# Side chains at the interface of a nanobody and a BLUF domain-containing protein

The target was a BLUF domain-containing protein from Polynucleobacter.

Target sequence: MYQLIYVSSAVMNFARPEFMELALHTGARNVKFGITGMLVFKDGSFMQVLEGNEEIIKTLYAKIEVDPRHTLVSVIHEGEISMREYGSWAMTYFNHDTEQYDHIAYPTQVL

Starting nanobody, numbered sequentially along the chain: QVQLQESGGGLVQAGGSLRLSCTTSGFTFDDYTLSWFRQAPGEEREFVGAILAFFDFTYYADSVKGRFTISRDNAKNTFYLQMNSLKTEDTAVYYCAARRLSGFLLRKAENYDYWGQGTQVTVSS

Predicted complex (target, then binder):
Amino acid sequence: MYQLIYVSSAVMNFARPEFMELALHTGARNVKFGITGMLVFKDGSFMQVLEGNEEIIKTLYAKIEVDPRHTLVSVIHEGEISMREYGSWAMTYFNHDTEQYDHIAYPTQVL
Amino acid sequence: QVQLQESGGGLVQAGGSLRLSCTTSGFTFDDYTLSWFRQAPGEEREFVGAILAFFDFTYYADSVKGRFTISRDNAKNTFYLQMNSLKTEDTAVYYCAARRLSGFLLRKAENYDYWGQGTQVTVSS
Repeated sequence: MYQLIYVSSAVMNFARPEFMELALHTGARNVKFGITGMLVFKDGSFMQVLEGNEEIIKTLYAKIEVDPRHTLVSVIHEGEISMREYGSWAMTYFNHDTEQYDHIAYPTQVL
Repeated sequence: QVQLQESGGGLVQAGGSLRLSCTTSGFTFDDYTLSWFRQAPGEEREFVGAILAFFDFTYYADSVKGRFTISRDNAKNTFYLQMNSLKTEDTAVYYCAARRLSGFLLRKAENYDYWGQGTQVTVSS
């Protein structure tokens, strides 16, 4: 089991509708490839935890790194883990109106 | 000017608990990664865990996962290491450290700009 954590800066304005579109697309991919973890968006910054098969995670990160929707992409941790720390895939968006994170749930079905 | 100082070290029996504090000044927590390292005699400093305060995200070394917890109190300019189920191999000098939030590997001591003076934790059997 492999874990990779990165941070990055968005190059575009991710309002709630744009983030919801990203969440739907990302959730379907991650279910298909057995990826768990989370993506957090706050104030123009991303942080993502990816857990899964090492080859799949490294292949996915190579695509993420060159994605034009963000820049300053940097790994803050990677390596083998004995077991998953995340039971599923989740995405969160910091809502300044409530000062809380809004969760975008991914139940057992493909979205 | 950034300063960090650890407190709360001491002698504790194996299986016991201890809470370390790192009192800080000269920076805002959200701009920094805050971490704990430890060093046993004759060893290099070893990463224990970190908090990325901006994201409220914590990360731990495998050797302490499930036993140690990092938290913070912004009002007191303090962050903590709660150590439970202590083992004799947890005996070390514990250091708190800080660096500006940026894309550098969390586990490398050389990536941290500011350090406390250390506090001794001794776990007896």

All structures and outcomes here reflect how a computational model saw the interface, and none was measured in a laboratory.

## The CDR2 and CDR3 loops against the target's strands

The first candidate carried L52I + L105I. In the parent, the best design at any given point, CDR2 residue L52 grazed target M47 and I76, while CDR3 residue L105 rested on target V75 and I76. The pair was predicted to impair binding and was dropped. No reliable pose emerged. Isoleucine branches closer to the backbone than leucine, so shape may have mattered at one or both sites.

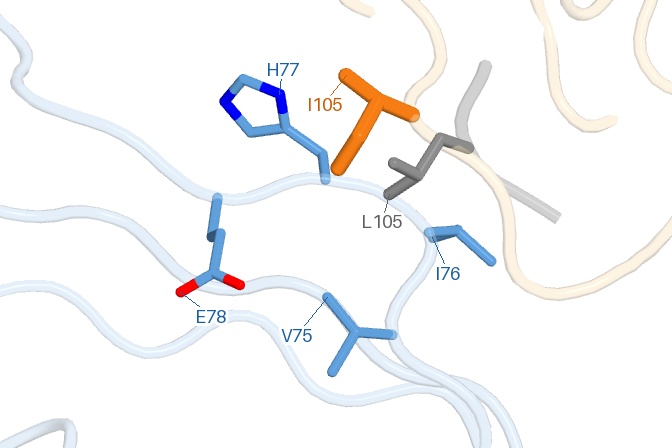
Binder edit L105I beside target V75, I76, H77 and E78, with the old side chain gray, the new one orange and target residues blue. Only one of the repeated predictions is pictured each time, with dashes for its possible hydrogen bonds; the description keeps to bonds found in a majority of the models.

F55D + Y59E changed two CDR2 aromatics. Binder F55 lay against target V40, S45, F46 and M47, and binder Y59 contacted target I5 and H77, hydrogen bonding to the latter. Predicted binding was severely impaired, and the parent stayed. The candidate could not be placed with confidence. Burying carboxylates against largely nonpolar side chains is costly, which could explain the loss.

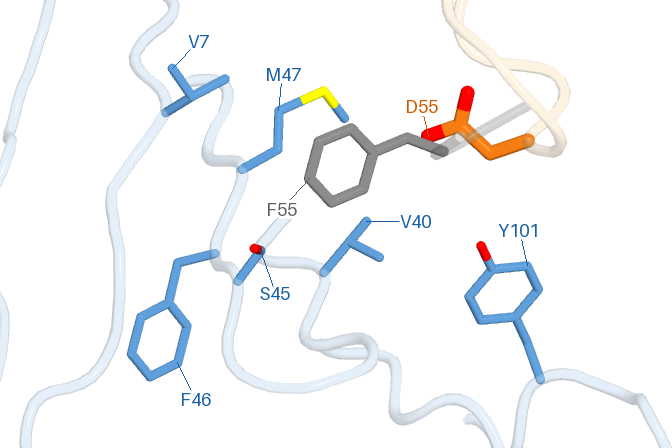
F55D, laid onto the parent's pose, near target V40, S45, F46 and M47.

F55V + R107L replaced the same phenylalanine, along with a CDR3 arginine that only brushed target H77. Binding was predicted to stay about the same, and the edits were not carried forward. The pose shifted, putting binder V55 against target M38, V40 and T92. Binder D30, L52 and F54 gained contacts with target Y101, M47 and V40, respectively, while hydrogen bonds to target K42 and H77 disappeared. These gains and losses may have balanced.

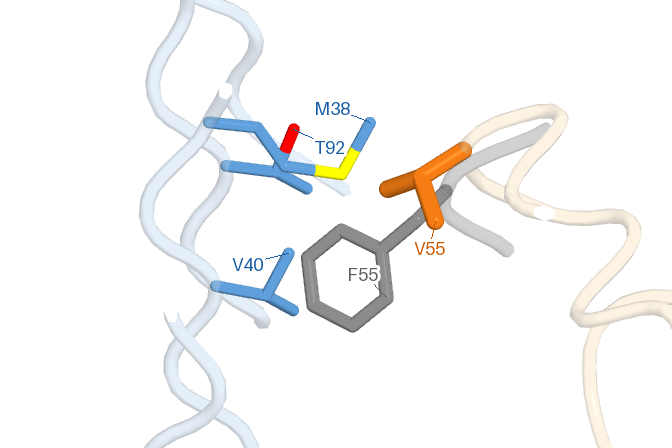
F55V, with the parent laid onto the new pose, near target M38, V40 and T92.

Next came L105V + R107Y, at the leucine covering target V75 and I76 and the arginine near target H77. The combination was predicted to impair binding greatly and was set aside. Its pose was uncertain. Valine may have been too short to replace leucine, although the tyrosine could also have contributed.

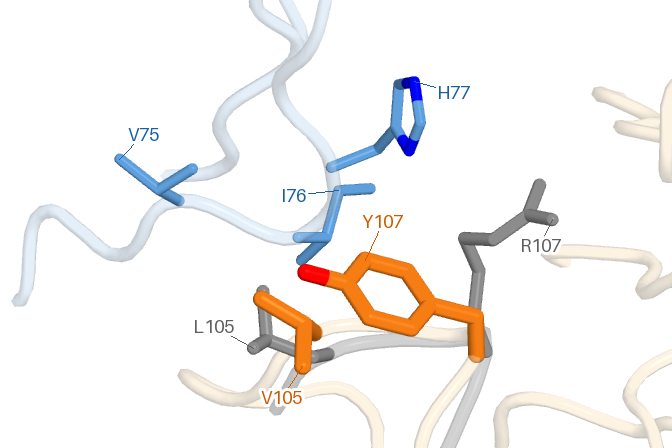
L105V + R107Y beside target V75, I76 and H77.

F57Y + R107N altered that arginine again, together with binder F57, whose ring sat among target I5, M47 and V49. A large impairment of binding was predicted, so neither edit was kept. There was no dependable structure to inspect. Tyrosine adds only a hydroxyl, but that group might have lacked a hydrogen-bond partner in such a nonpolar patch.

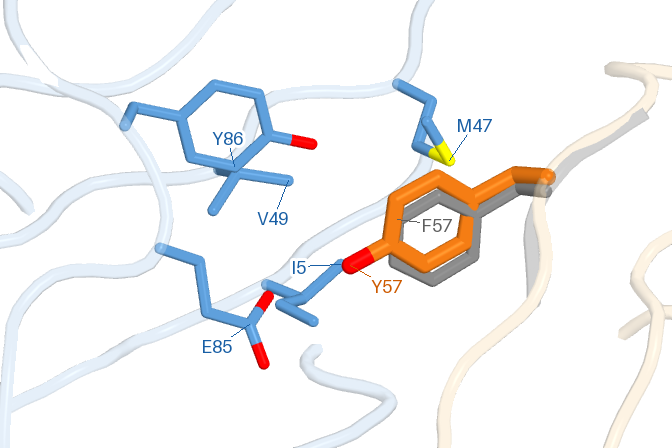
F57Y near target I5, M47, V49, E85 and Y86.

In L106W + R107W, tryptophans replaced neighbouring CDR3 residues. Binder L106 had met target I76 through both its side chain and a backbone-to-backbone hydrogen bond, while binder R107 skimmed target H77. These edits were predicted to impair binding, leaving the parent in place. The new contacts were unresolved, but adjacent bulky rings could have hindered the close approach that backbone pairing requires.

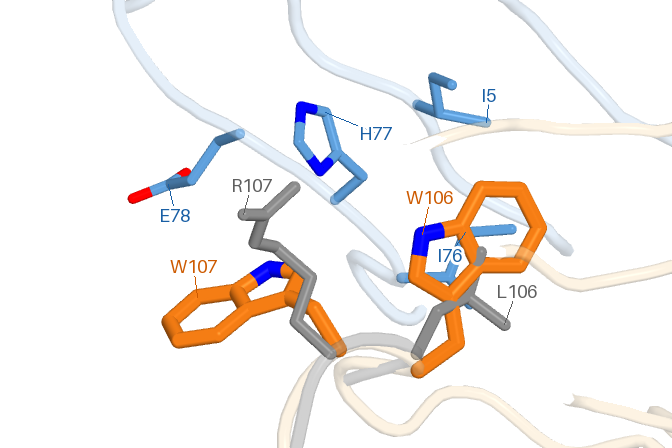
L106W + R107W beside target I5, I76, H77 and E78.

L105G + L106F exchanged the leucines lying along target V75 and I76. Predicted binding was impaired, and the candidate was discarded. It had no trustworthy pose. Glycine removes a side chain and loosens the backbone, whereas phenylalanine adds bulk, and either might have unsettled this stretch of CDR3.

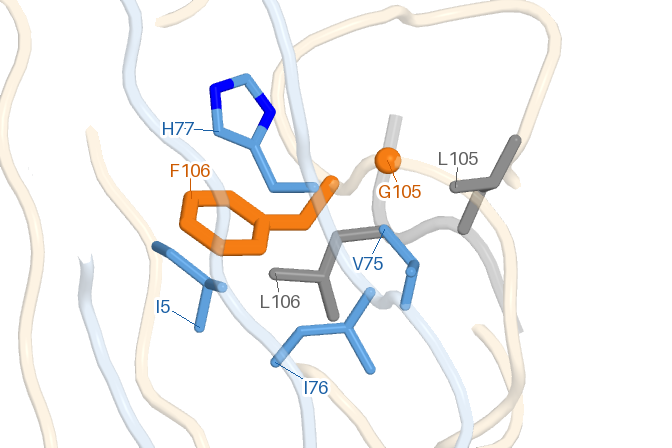
L105G + L106F near target I5, V75, I76 and H77.

## The surface around target V7, K42 and S45

F54L + F55V changed adjacent CDR2 rings. Binder F54 touched target K42, D43 and S45, with a backbone hydrogen bond to K42, and binder F55 covered the patch around target V40 and F46. The pair was predicted to impair binding sharply and was not retained. The binder's placement was unclear. F55V had been tolerated alongside R107L, so the trouble may have come from F54L or from losing both rings together.

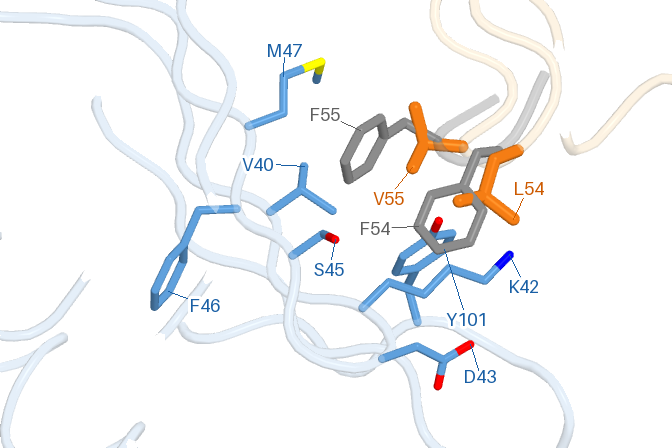
F54L + F55V, laid onto the parent's pose, near target V40, K42, D43, S45 and F46.

S102R was a lone edit to a CDR3 serine that made only glancing contact with target I76. It was predicted to improve binding, and this candidate became the parent. Binder R102 lay against target V7 and hydrogen bonded to target S9, S45 and the backbone of S8. Arginine's length probably let it reach polar partners that serine could not. That apparently outweighed a new close approach between like charges, binder D62 and target E85.

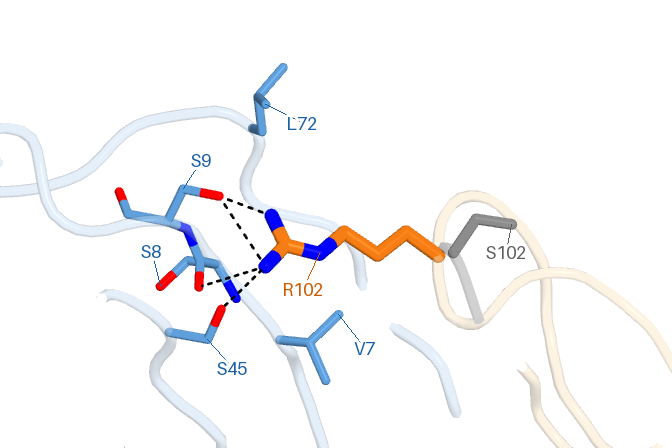
S102R among target V7, S8, S9, S45 and L72.

F54Y + F55Y added hydroxyls to the ring beside target K42 and S45 and to the ring over target V40, S45, F46 and M47. The prediction was for greatly impaired binding, and the S102R parent remained. No convincing pose was found. A hydroxyl may have been hard to accommodate in the nonpolar surroundings of binder position 55, though the edits were not separated.

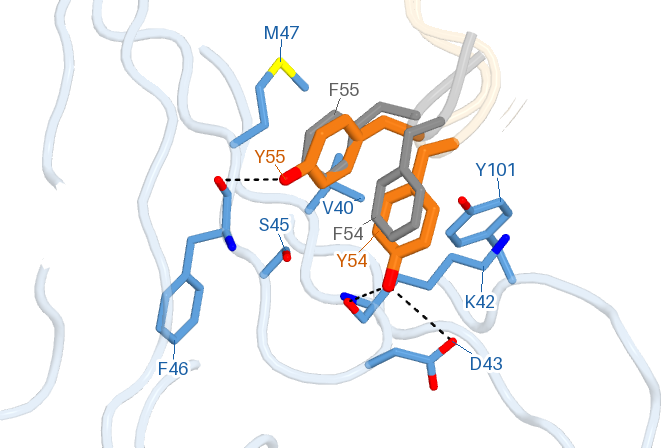
F54Y + F55Y near target V40, K42, D43, S45, F46 and M47.

F54R + G103K placed a positive charge in each loop. Binder F54 had contacted target K42 and S45, and the backbone of binder G103 had hydrogen bonded to target S74. Together the edits were predicted to improve binding, and both joined the parent. Binder R54 preserved the packing and backbone hydrogen bond with target K42, bonded to the backbone of target D43, and used its own backbone to bond to target Y101. Binder K103 kept the bond to target S74.

Elsewhere, binder L52 settled against target M47 and binder R102 gained a backbone bond to target S74, while binder L105 lost its packing against target V75 and I76. Arginine plausibly suited the polar edge around target D43, but its contribution could not be separated from the lysine's.

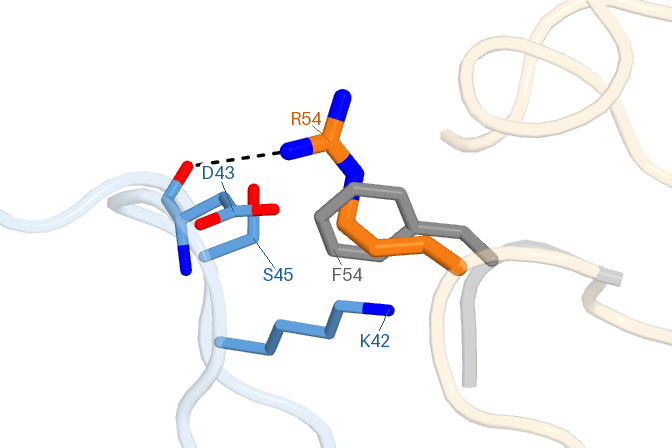
F54R beside target K42, D43 and S45.

## The hydrophobic patch around target M47

F57L substituted an aliphatic side chain for the ring among target I5, M47 and V49. This single edit was predicted to impair binding severely and was rejected. Binder L57 reached only target M47. Binder L52 lost its packing there, and binder Y59 let go of target H77, which binder R107 engaged instead. Hydrophobicity alone seemed insufficient: the broad ring probably both spanned the patch and helped position its neighbours.

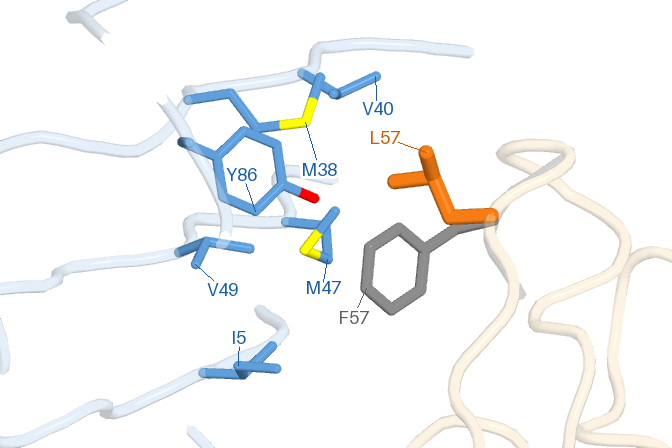
F57L near target I5, M47, V49 and Y86.

L52T + F57P changed that ring and the leucine that now rested against target M47 and I76. Predicted binding was heavily impaired, so the parent was unchanged. The complex could not be modelled reliably. Loss of the ring was a likely cause, perhaps compounded by proline's backbone constraint and threonine's polarity.

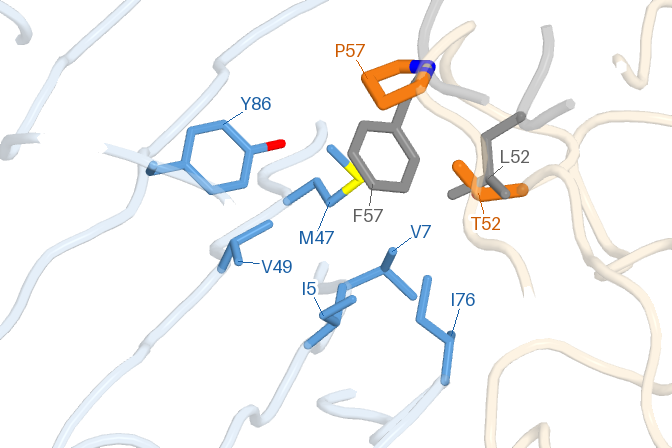
L52T + F57P near target I5, V7, M47, V49 and I76.

L52F + F57M put different hydrophobic residues at the same sites, which faced target I5, M47, V49 and I76. These too were predicted to impair binding greatly and were dropped. Without a credible pose, no contacts could explain the result. Flexible methionine may have been a poor substitute for a flat ring, and a new ring at binder position 52 evidently did not compensate.

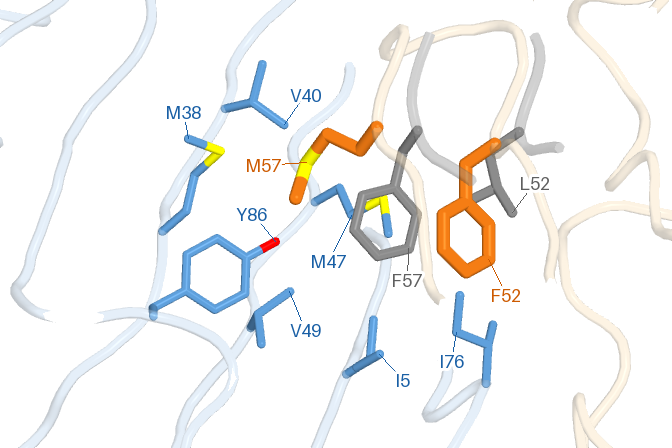
L52F + F57M near target I5, M47, V49 and I76.

## From target S74 across the strands to Y101

D56E + F104G lengthened a CDR2 aspartate that scarcely reached target Y101 and removed a CDR3 ring that leaned on target V75. An improvement in binding was predicted, and the candidate became the parent. Binder E56 now lay against target Y101, and the backbone of binder G104 hydrogen bonded to target S74. Binder R102 gained packing against target S8 and S74, while binder L52 drew back from target M47 and I76. Binder R54 traded its own backbone's bond with target K42 for a bond to that residue's backbone. Glutamate's reach, glycine's flexibility or both may have helped the loops settle.

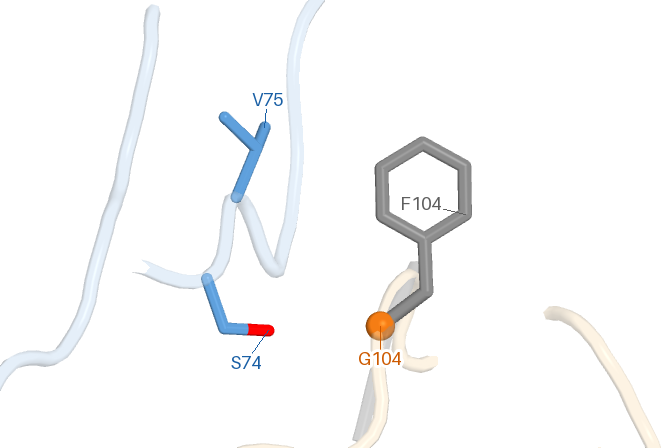
F104G beside target S74 and V75.

L52Y + F55N replaced a leucine in light contact with target V7, M47 and I76, and the ring seated on target V7, V40, S45, F46 and M47. The pair was predicted to impair binding markedly, by a wide margin, and was not kept. Its geometry remained uncertain. Small, polar asparagine probably covered the patch poorly, and tyrosine may have crowded binder position 52.

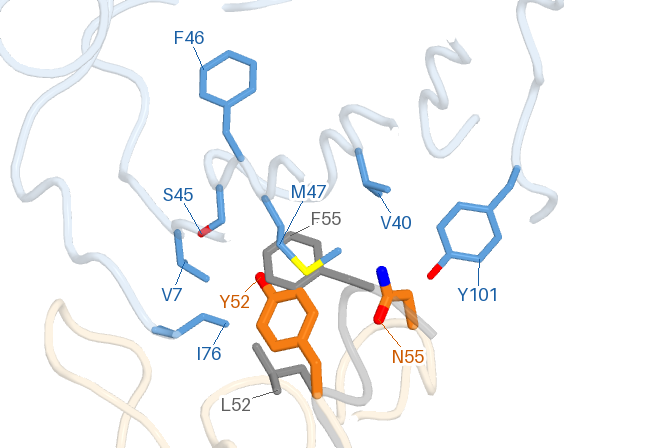
L52Y + F55N, laid onto the parent's pose, near target V7, V40, F46, M47 and I76.

## The interface as a whole

The best design in the series carried F54R + D56E + S102R + G103K + F104G. Together these edits were predicted to improve binding greatly over the start, and the interface was modelled with confidence.

Final nanobody: QVQLQESGGGLVQAGGSLRLSCTTSGFTFDDYTLSWFRQAPGEEREFVGAILARFEFTYYADSVKGRFTISRDNAKNTFYLQMNSLKTEDTAVYYCAARRLRKGLLRKAENYDYWGQGTQVTVSS

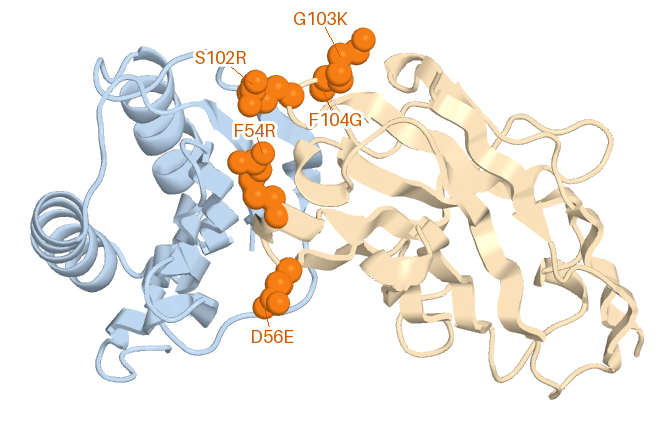
The whole final complex, with the target pale blue, the binder pale orange and side chains that differ from the start as orange spheres.

The predictions favored an aromatic centre on the target's strands: binder F55 over target V40, F46 and M47, binder F57 across target I5, M47 and V49, and binder Y59 hydrogen bonded to target H77. The evidence was clearest for F57, where a single edit isolated the effect. In CDR3, they favored leucines at 105 and 106 along target V75 to H77, with the backbone of binder L106 paired to target I76.

Around that centre, they favored long, charged binder side chains: arginine at 102, supported on its own, and R54, K103 and E56, each supported only as part of a pair, as was the flexible G104. Binder D30 and K65 formed salt bridges with target K42 and E85, respectively, but were never varied.

The predictions argued against giving up binder F57, and against the combinations that put polar groups at 55 or replaced the leucines at 52, 105 and 106. Even conservative swaps fared poorly in those combinations, so the favored binder kept its hydrophobic shapes intact and added polar contacts around them.